Q: What is the target, and where does the binder sit?

A: It is a bacterial hotdog fold thioesterase. The binder, a nanobody, covers a site made of a helix, neighbouring strands and their loops. All structures and outcomes here come from computation, not from experiment.

Q: The target sequence is: MVQTIGIEYTAIGDDYLTAIMPVDRRTKQPAGLLHGGASVALAETLGSVASYLCVDAQQYDCVGLEINASHLRAVREGTVRGTARPIKLGKRMHVWEIKISDDRQRLVCVSRLTVAVVPKNNHNT

The starting nanobody is: EVQLVESGGGLVQPGGSLRLSCAASGGTNLFYRMGWFRQAPGKEREFVAAIELQIGVRAYADSVKGRFTISADNSKNTAYLQMNSLKPEDTAVYYCAKMRRFGKADWGQGTLVTVSS

Numbering is sequential along each chain, not an antibody scheme, and every change is to the binder. Round one is I55K in CDR2, where Ile55 rests against target Tyr52 and Leu53. What happens?

A: The result is a large predicted loss, with no reliable pose. A charged lysine probably suits these hydrophobic helix residues poorly.

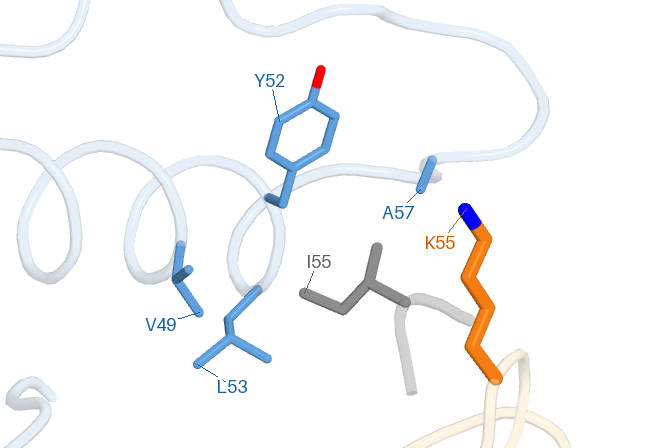
I55K laid onto the earlier pose near target Tyr52 and Leu53, with the old side chain gray, the new one orange and target residues blue. In every panel, a dashed line is a polar contact in that particular model; some don't hold up in repeat predictions, and the text doesn't count them.

Q: Round two is F102G in CDR3. Phe102 contacts target Leu89.

A: This is predicted to diminish binding. Gly102 makes no steady contact, and binder Arg33 loses its hydrogen bond to the target Leu53 backbone. In this version of the loop, nothing seems to replace the ring's packing.

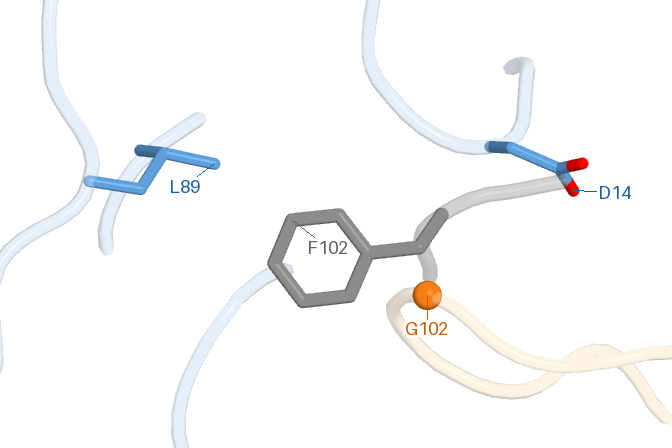
F102G with target Asp14 and Leu89.

Q: Round three combines R33H in CDR1 with R101L and G103Y in CDR3. Arg33 and Arg101 hydrogen-bond to the backbones of target Leu53 and Cys54, respectively, while Gly103 grazes target Asp14.

A: The variant is expected to be a weaker binder. Its pose is uncertain, so losing the arginines' bonds is only a possible explanation.

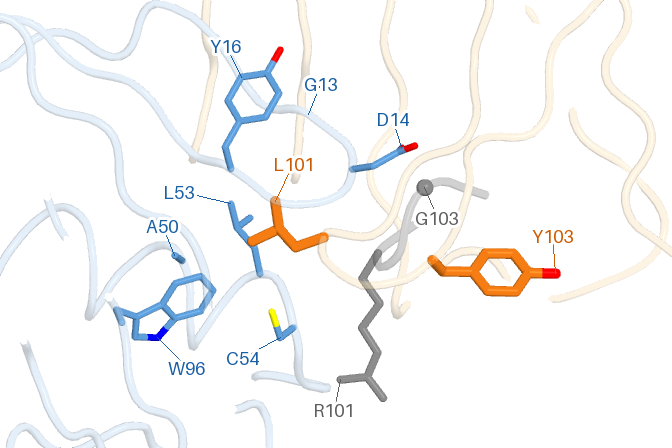
R101L and G103Y near target Asp14, Leu53 and Cys54.

Q: Round four tries Q54Y, R101L and F102N. Gln54 bonds to the backbone of target Val55 and Ala57, Arg101 to that of target Cys54, and Phe102 touches target Leu89.

A: Predicted affinity is far lower, and no trustworthy pose emerges. Three contacting side chains go at once, so none can be singled out.

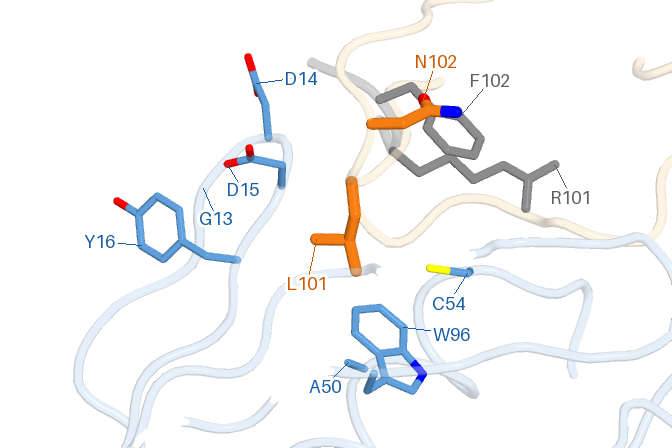
R101L and F102N near target Asp14, Tyr16 and Cys54.

Q: What about round five, with R58I, M99I and A105N? Arg58 brushes target Tyr9, Met99 brushes target Ile12, and Ala105 has no steady partner.

A: They give a large predicted loss and an unsettled pose. Such faint contacts do not explain it. The working design is still the starting one.

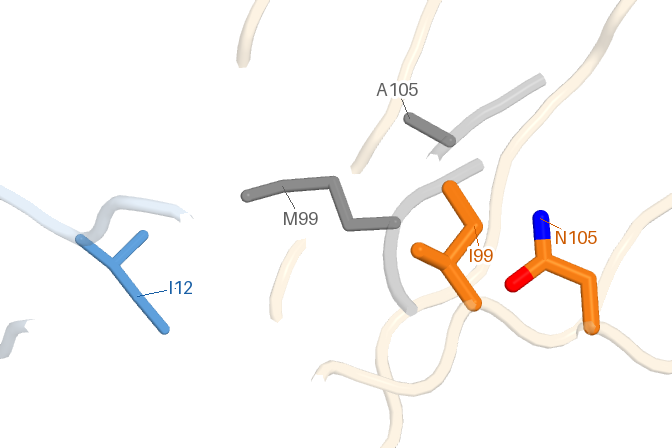
M99I and A105N with target Ile12.

Q: Round six brings Y32R, R33I and R101Y. Tyr32 skims target Gln58, while Arg33 and Arg101 hold the backbone at target Leu53 and Cys54.

A: The trio is predicted to boost binding and becomes the working design. Arg32 hydrogen-bonds to the backbone of target Tyr52 and Val55, and Ile33 lightly meets target Ile12 and Leu53. Tyr101 lies against target Tyr16, Leu53 and Cys54 and bonds to that Tyr16's backbone. Binder Gln54 adds a bond to target Asp56. Arginine suits the free carbonyls at a helix end, and a ring suits a hydrophobic patch, but the credit cannot be divided.

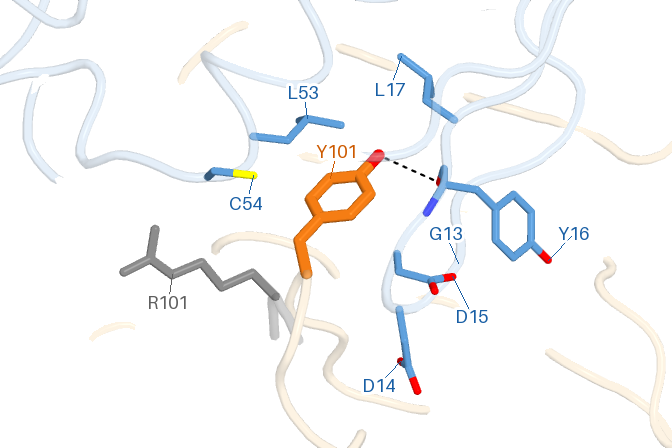
R101Y with target Tyr16, Leu53 and Cys54.

Q: Round seven is R58Y, A59P and Y101L. Arg58 is just within reach of target Tyr9, Ala59 lies along target Tyr9 to Ile12, and Tyr101 has the contacts you just described.

A: A much weaker binder is expected, with no dependable pose. Proline might distort the binder's strand beside the backbone pairing of its Tyr60 with target Tyr9, though either other change could contribute.

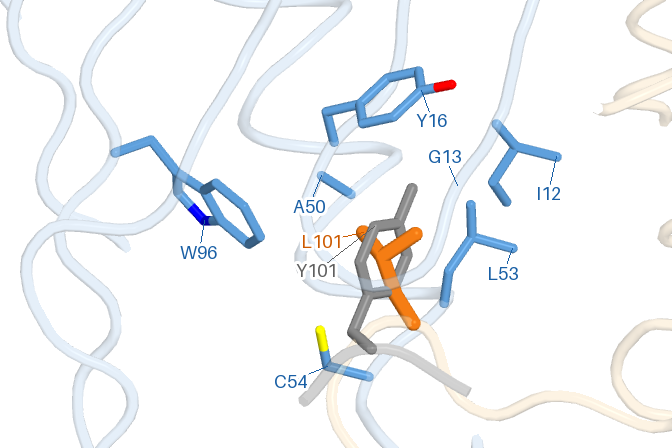
Y101L near target Tyr16, Leu53 and Cys54.

Q: Round eight makes I55V, F102M and G103N. Ile55 contacts target Tyr52 and Leu53. Phe102 now touches target Asp15, Pro86 and Leu89 and pairs backbones with target Asp14, which Gly103 grazes.

A: Binding is predicted to diminish sharply, and the model cannot place the binder with confidence. Packing may suffer in two loops at once, but the cause is unresolved.

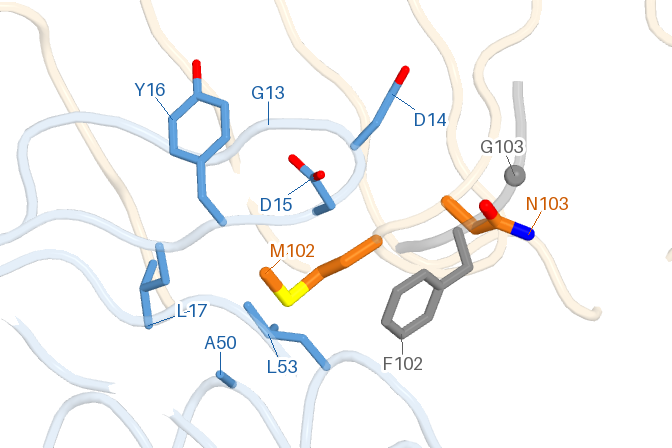
F102M and G103N laid onto the earlier pose near target Asp14, Asp15 and Tyr16.

Q: Round nine applies I55K to the current working design, where Ile55 still sits against target Tyr52 and Leu53.

A: Again there is a large predicted loss. Lys55 keeps target Tyr52 but loses Leu53, and binder Gln54 no longer bonds to target Asp56. Lysine's chain can lie along a ring, but its charge probably fits badly beside the leucine.

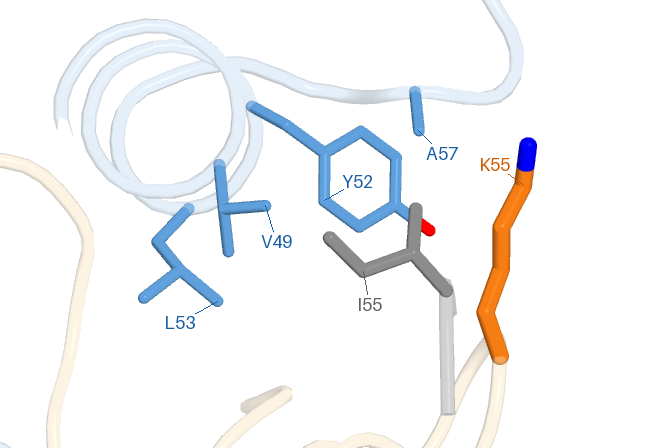
I55K with target Tyr52 and Leu53.

Q: Round ten is R58I alone, in CDR2. Arg58 only brushes target Tyr9.

A: Predicted affinity is much higher, and the change joins the working design. Ile58 has the same faint contact, while binder Phe102 gains one with target Ala50. That hardly explains so large an effect, though isoleucine may steady the strand it sits in. The same change was in round five's predicted loss, so a group's result need not describe each member.

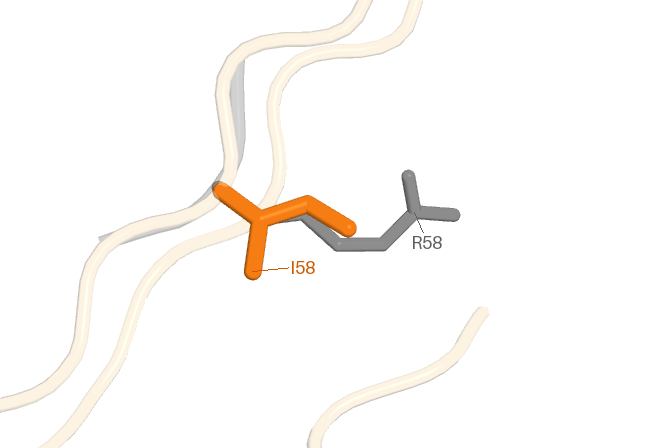
R58I, with no target residue close enough to be drawn.

Q: Round eleven is R32M. Arg32 hydrogen-bonds to the backbone of target Tyr52 and Val55.

A: This one is expected to be a weaker binder. Met32 finds no steady partner. Binder Gln54 takes over those backbone bonds but gives up target Asp56. Methionine's side chain cannot donate hydrogen bonds, which likely accounts for the difference.

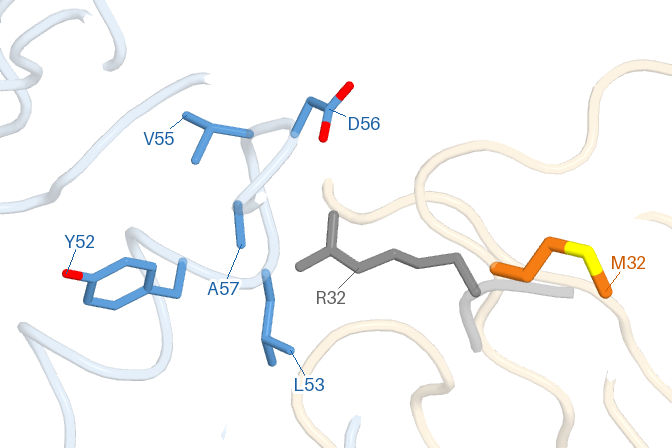
R32M with target Tyr52, Val55 and Asp56.

Q: Round twelve combines R32W, E52K and A59S. Arg32 has those same bonds, binder Glu52 leans on target Leu53, and Ala59 lines target Tyr9 to Ile12.

A: Predicted affinity falls steeply, and the pose is unreliable. Losing the arginine may contribute, as in round eleven, but a charge reversal and a more polar residue against the strand come with it.

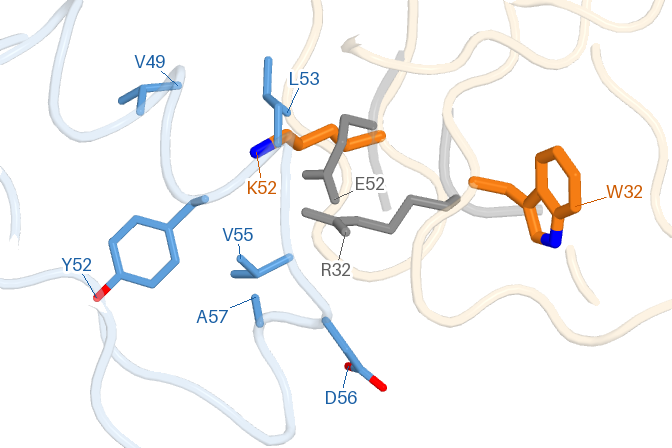
R32W and E52K laid onto the earlier pose near target Tyr52, Leu53 and Val55.

Q: Round thirteen changes CDR2 with E52Y, I55R and V57Y. Glu52, Ile55 and Val57 touch target Leu53, Tyr52 and Tyr9, respectively.

A: Together they are predicted to diminish binding greatly. The binder's new Tyr52 contacts target Tyr52 and Leu53 and bonds to the backbone of target Tyr52 and Val55. Arg55 meets target Tyr52 and Ala57, and Tyr57 shifts to target Val49. Meanwhile, binder Arg32 and Phe102 each lose a bond to the helix backbone. The bulkier residues may displace better interactions, and position 55 again carries a charge.

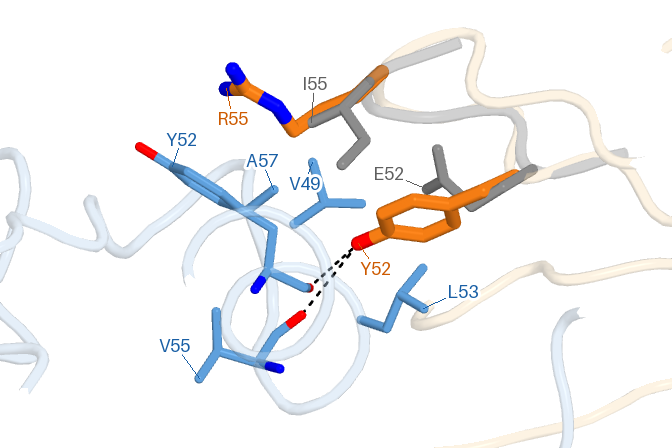
E52Y and I55R with target Tyr52, Leu53 and Val55.

Q: Round fourteen is M34F, Y101M and F102G. Met34 has no steady contact, and Tyr101 now touches target Cys54 to Asp56. Phe102 lies among target Ile12, Asp14 to Tyr16, Ala50, Leu53, Cys54 and Trp96, and pairs backbones with that Leu53.

A: The outcome is a predicted gain, and all three enter the working design. Met101 takes over much of the ring's place, contacting target Asp15, Tyr16, Leu53, Cys54 and Trp96 and making the backbone bond to that Leu53. Gly102 pairs backbones with target Asp14, and Phe34 stays clear of the target. Unlike in round two, glycine may work because its neighbour fills the pocket, although no change is isolated.

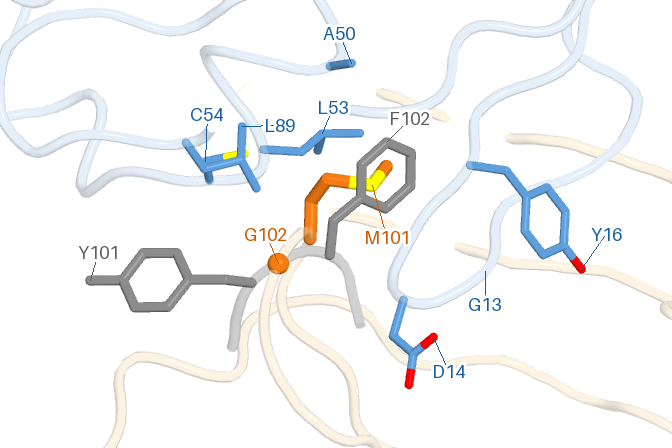
Y101M and F102G, with the old binder laid onto the new pose, near target Asp14, Tyr16, Leu53 and Cys54.

Q: Round fifteen is M101I, replacing the methionine in that pocket around target Tyr16, Leu53, Cys54 and Trp96.

A: Predicted affinity is about the same, so Met101 stays. Ile101 loses target Tyr16 and the backbone bond but reaches target Ile12 and Ala50. The pocket seems to accept either hydrophobic shape.

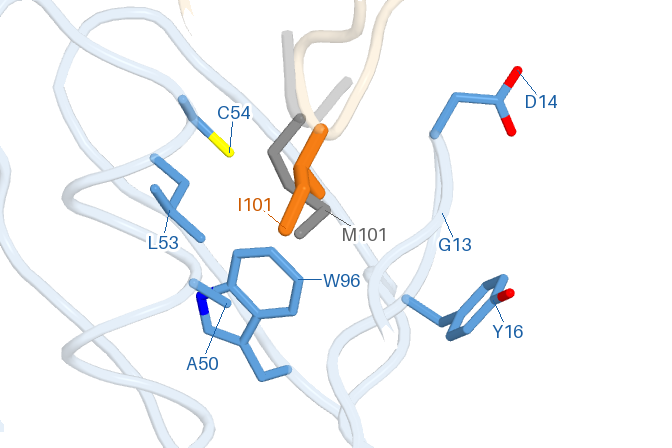
M101I with target Tyr16, Ala50, Leu53 and Trp96.

Q: Round sixteen tries I55Y, R100S and G103E. Ile55 contacts target Tyr52 and Leu53, Arg100 skims target Asp14, Leu53 and Cys54, and Gly103 skims that Asp14.

A: No clear gain or loss is predicted, and the set is not kept. Tyr55 lies against target Val49 and Tyr52, plausibly preserving hydrophobic cover, while Ser100 and Glu103 remain peripheral. Binder Arg32 loses its bond to target Tyr52 but meets target Asp56.

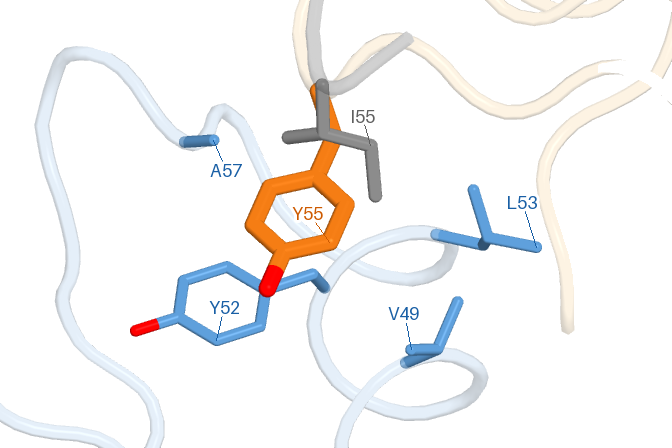
I55Y with target Val49, Tyr52 and Leu53.

Q: Round seventeen is Q54R, R100T and G103M. Gln54 bonds to target Asp56 and the Ala57 backbone and touches target Gln58. Arg100 and Gly103 have only their glancing contacts.

A: Binding is expected to be essentially unchanged, so the working design stands. Arg54 only grazes target Asp56 and Gln58, Thr100 rests on target Cys54, and Met103 stays marginal. Binder Arg32 again loses its bond to target Tyr52. The glutamine's bonds may be dispensable, or the threonine may compensate.

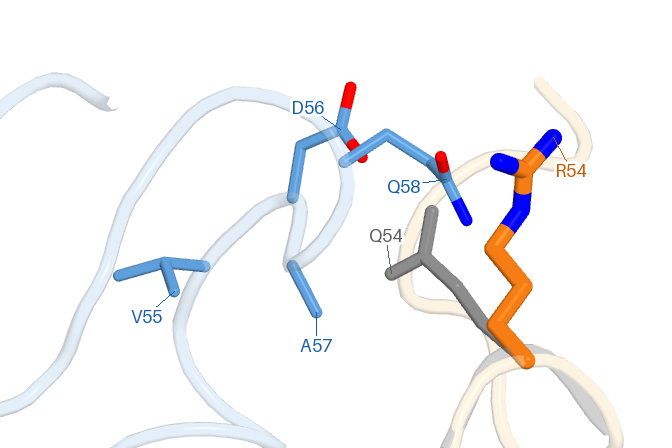
Q54R with target Asp56, Ala57 and Gln58.

Q: Round eighteen makes F31V, I55L and G103S. Phe31 has no steady partner, Ile55 sits on target Tyr52 and Leu53, and Gly103 brushes target Asp14.

A: Predicted affinity holds level, and these are not carried forward. Leu55 contacts target Tyr52 and Ala57, Val31 and Ser103 add no contacts, and binder Met99 picks up target Asp14. Leucine probably offers much the same nonpolar surface as isoleucine.

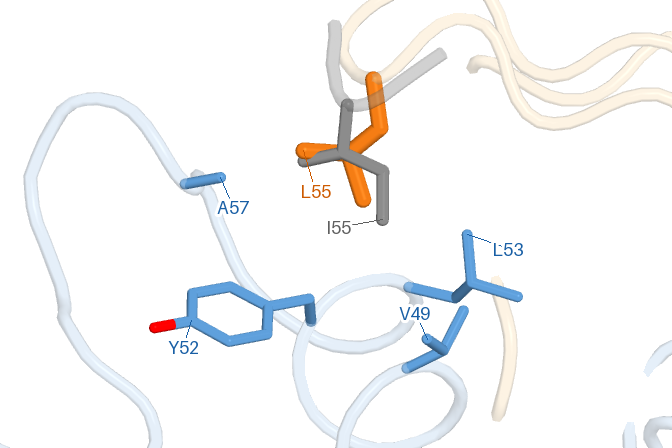
I55L with target Tyr52, Leu53 and Ala57.

Q: Which design is best overall?

A: It is the one from round fourteen, carrying Y32R, R33I, M34F, R58I, R101M and F102G relative to the start. Its modelled interface is confident, and it is expected to be a much stronger binder.

Its sequence is: EVQLVESGGGLVQPGGSLRLSCAASGGTNLFRIFGWFRQAPGKEREFVAAIELQIGVIAYADSVKGRFTISADNSKNTAYLQMNSLKPEDTAVYYCAKMRMGGKADWGQGTLVTVSS

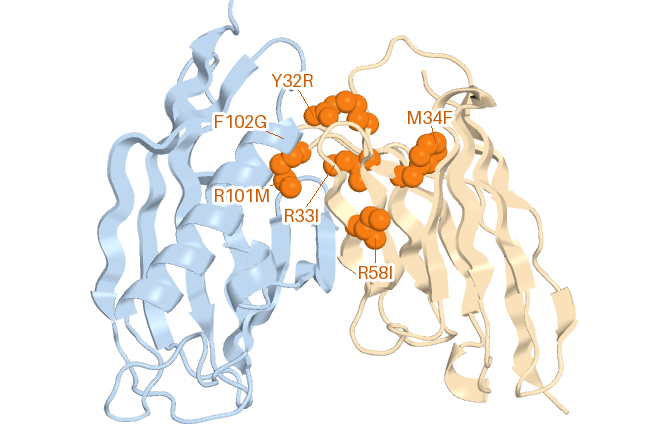
The final complex, with the target pale blue, the binder pale orange and side chains that differ from the start as orange spheres.

Q: What does this target want from a binder?

A: The predictions favor hydrophobic cover around target Leu53, supported by backbone hydrogen bonds. On the binder, that means Ile33, an uncharged and largely nonpolar residue at 55, and methionine or isoleucine at 101, reaching toward target Trp96 alongside Gly102. They also favor Arg32, bonding to the helix end, and isoleucine over arginine at 58, for reasons the contacts leave open.

Along the target's strand from Glu8 to Ile12, the best model retains binder Phe47, Ala50, Val57, a small Ala59 and the Tyr60 backbone pairing. Salt bridges join binder Lys65 to target Glu8 and binder Asp62 to target Arg81. None of these is tested alone. Binder positions 100 and 103 appear tolerant in the final setting.

The predictions argue against a positive charge at binder position 55, removing the hydrogen-bond donor at 32, crowding CDR2 with several bulky residues, and dropping the ring at 102 unless a neighbour takes over its packing.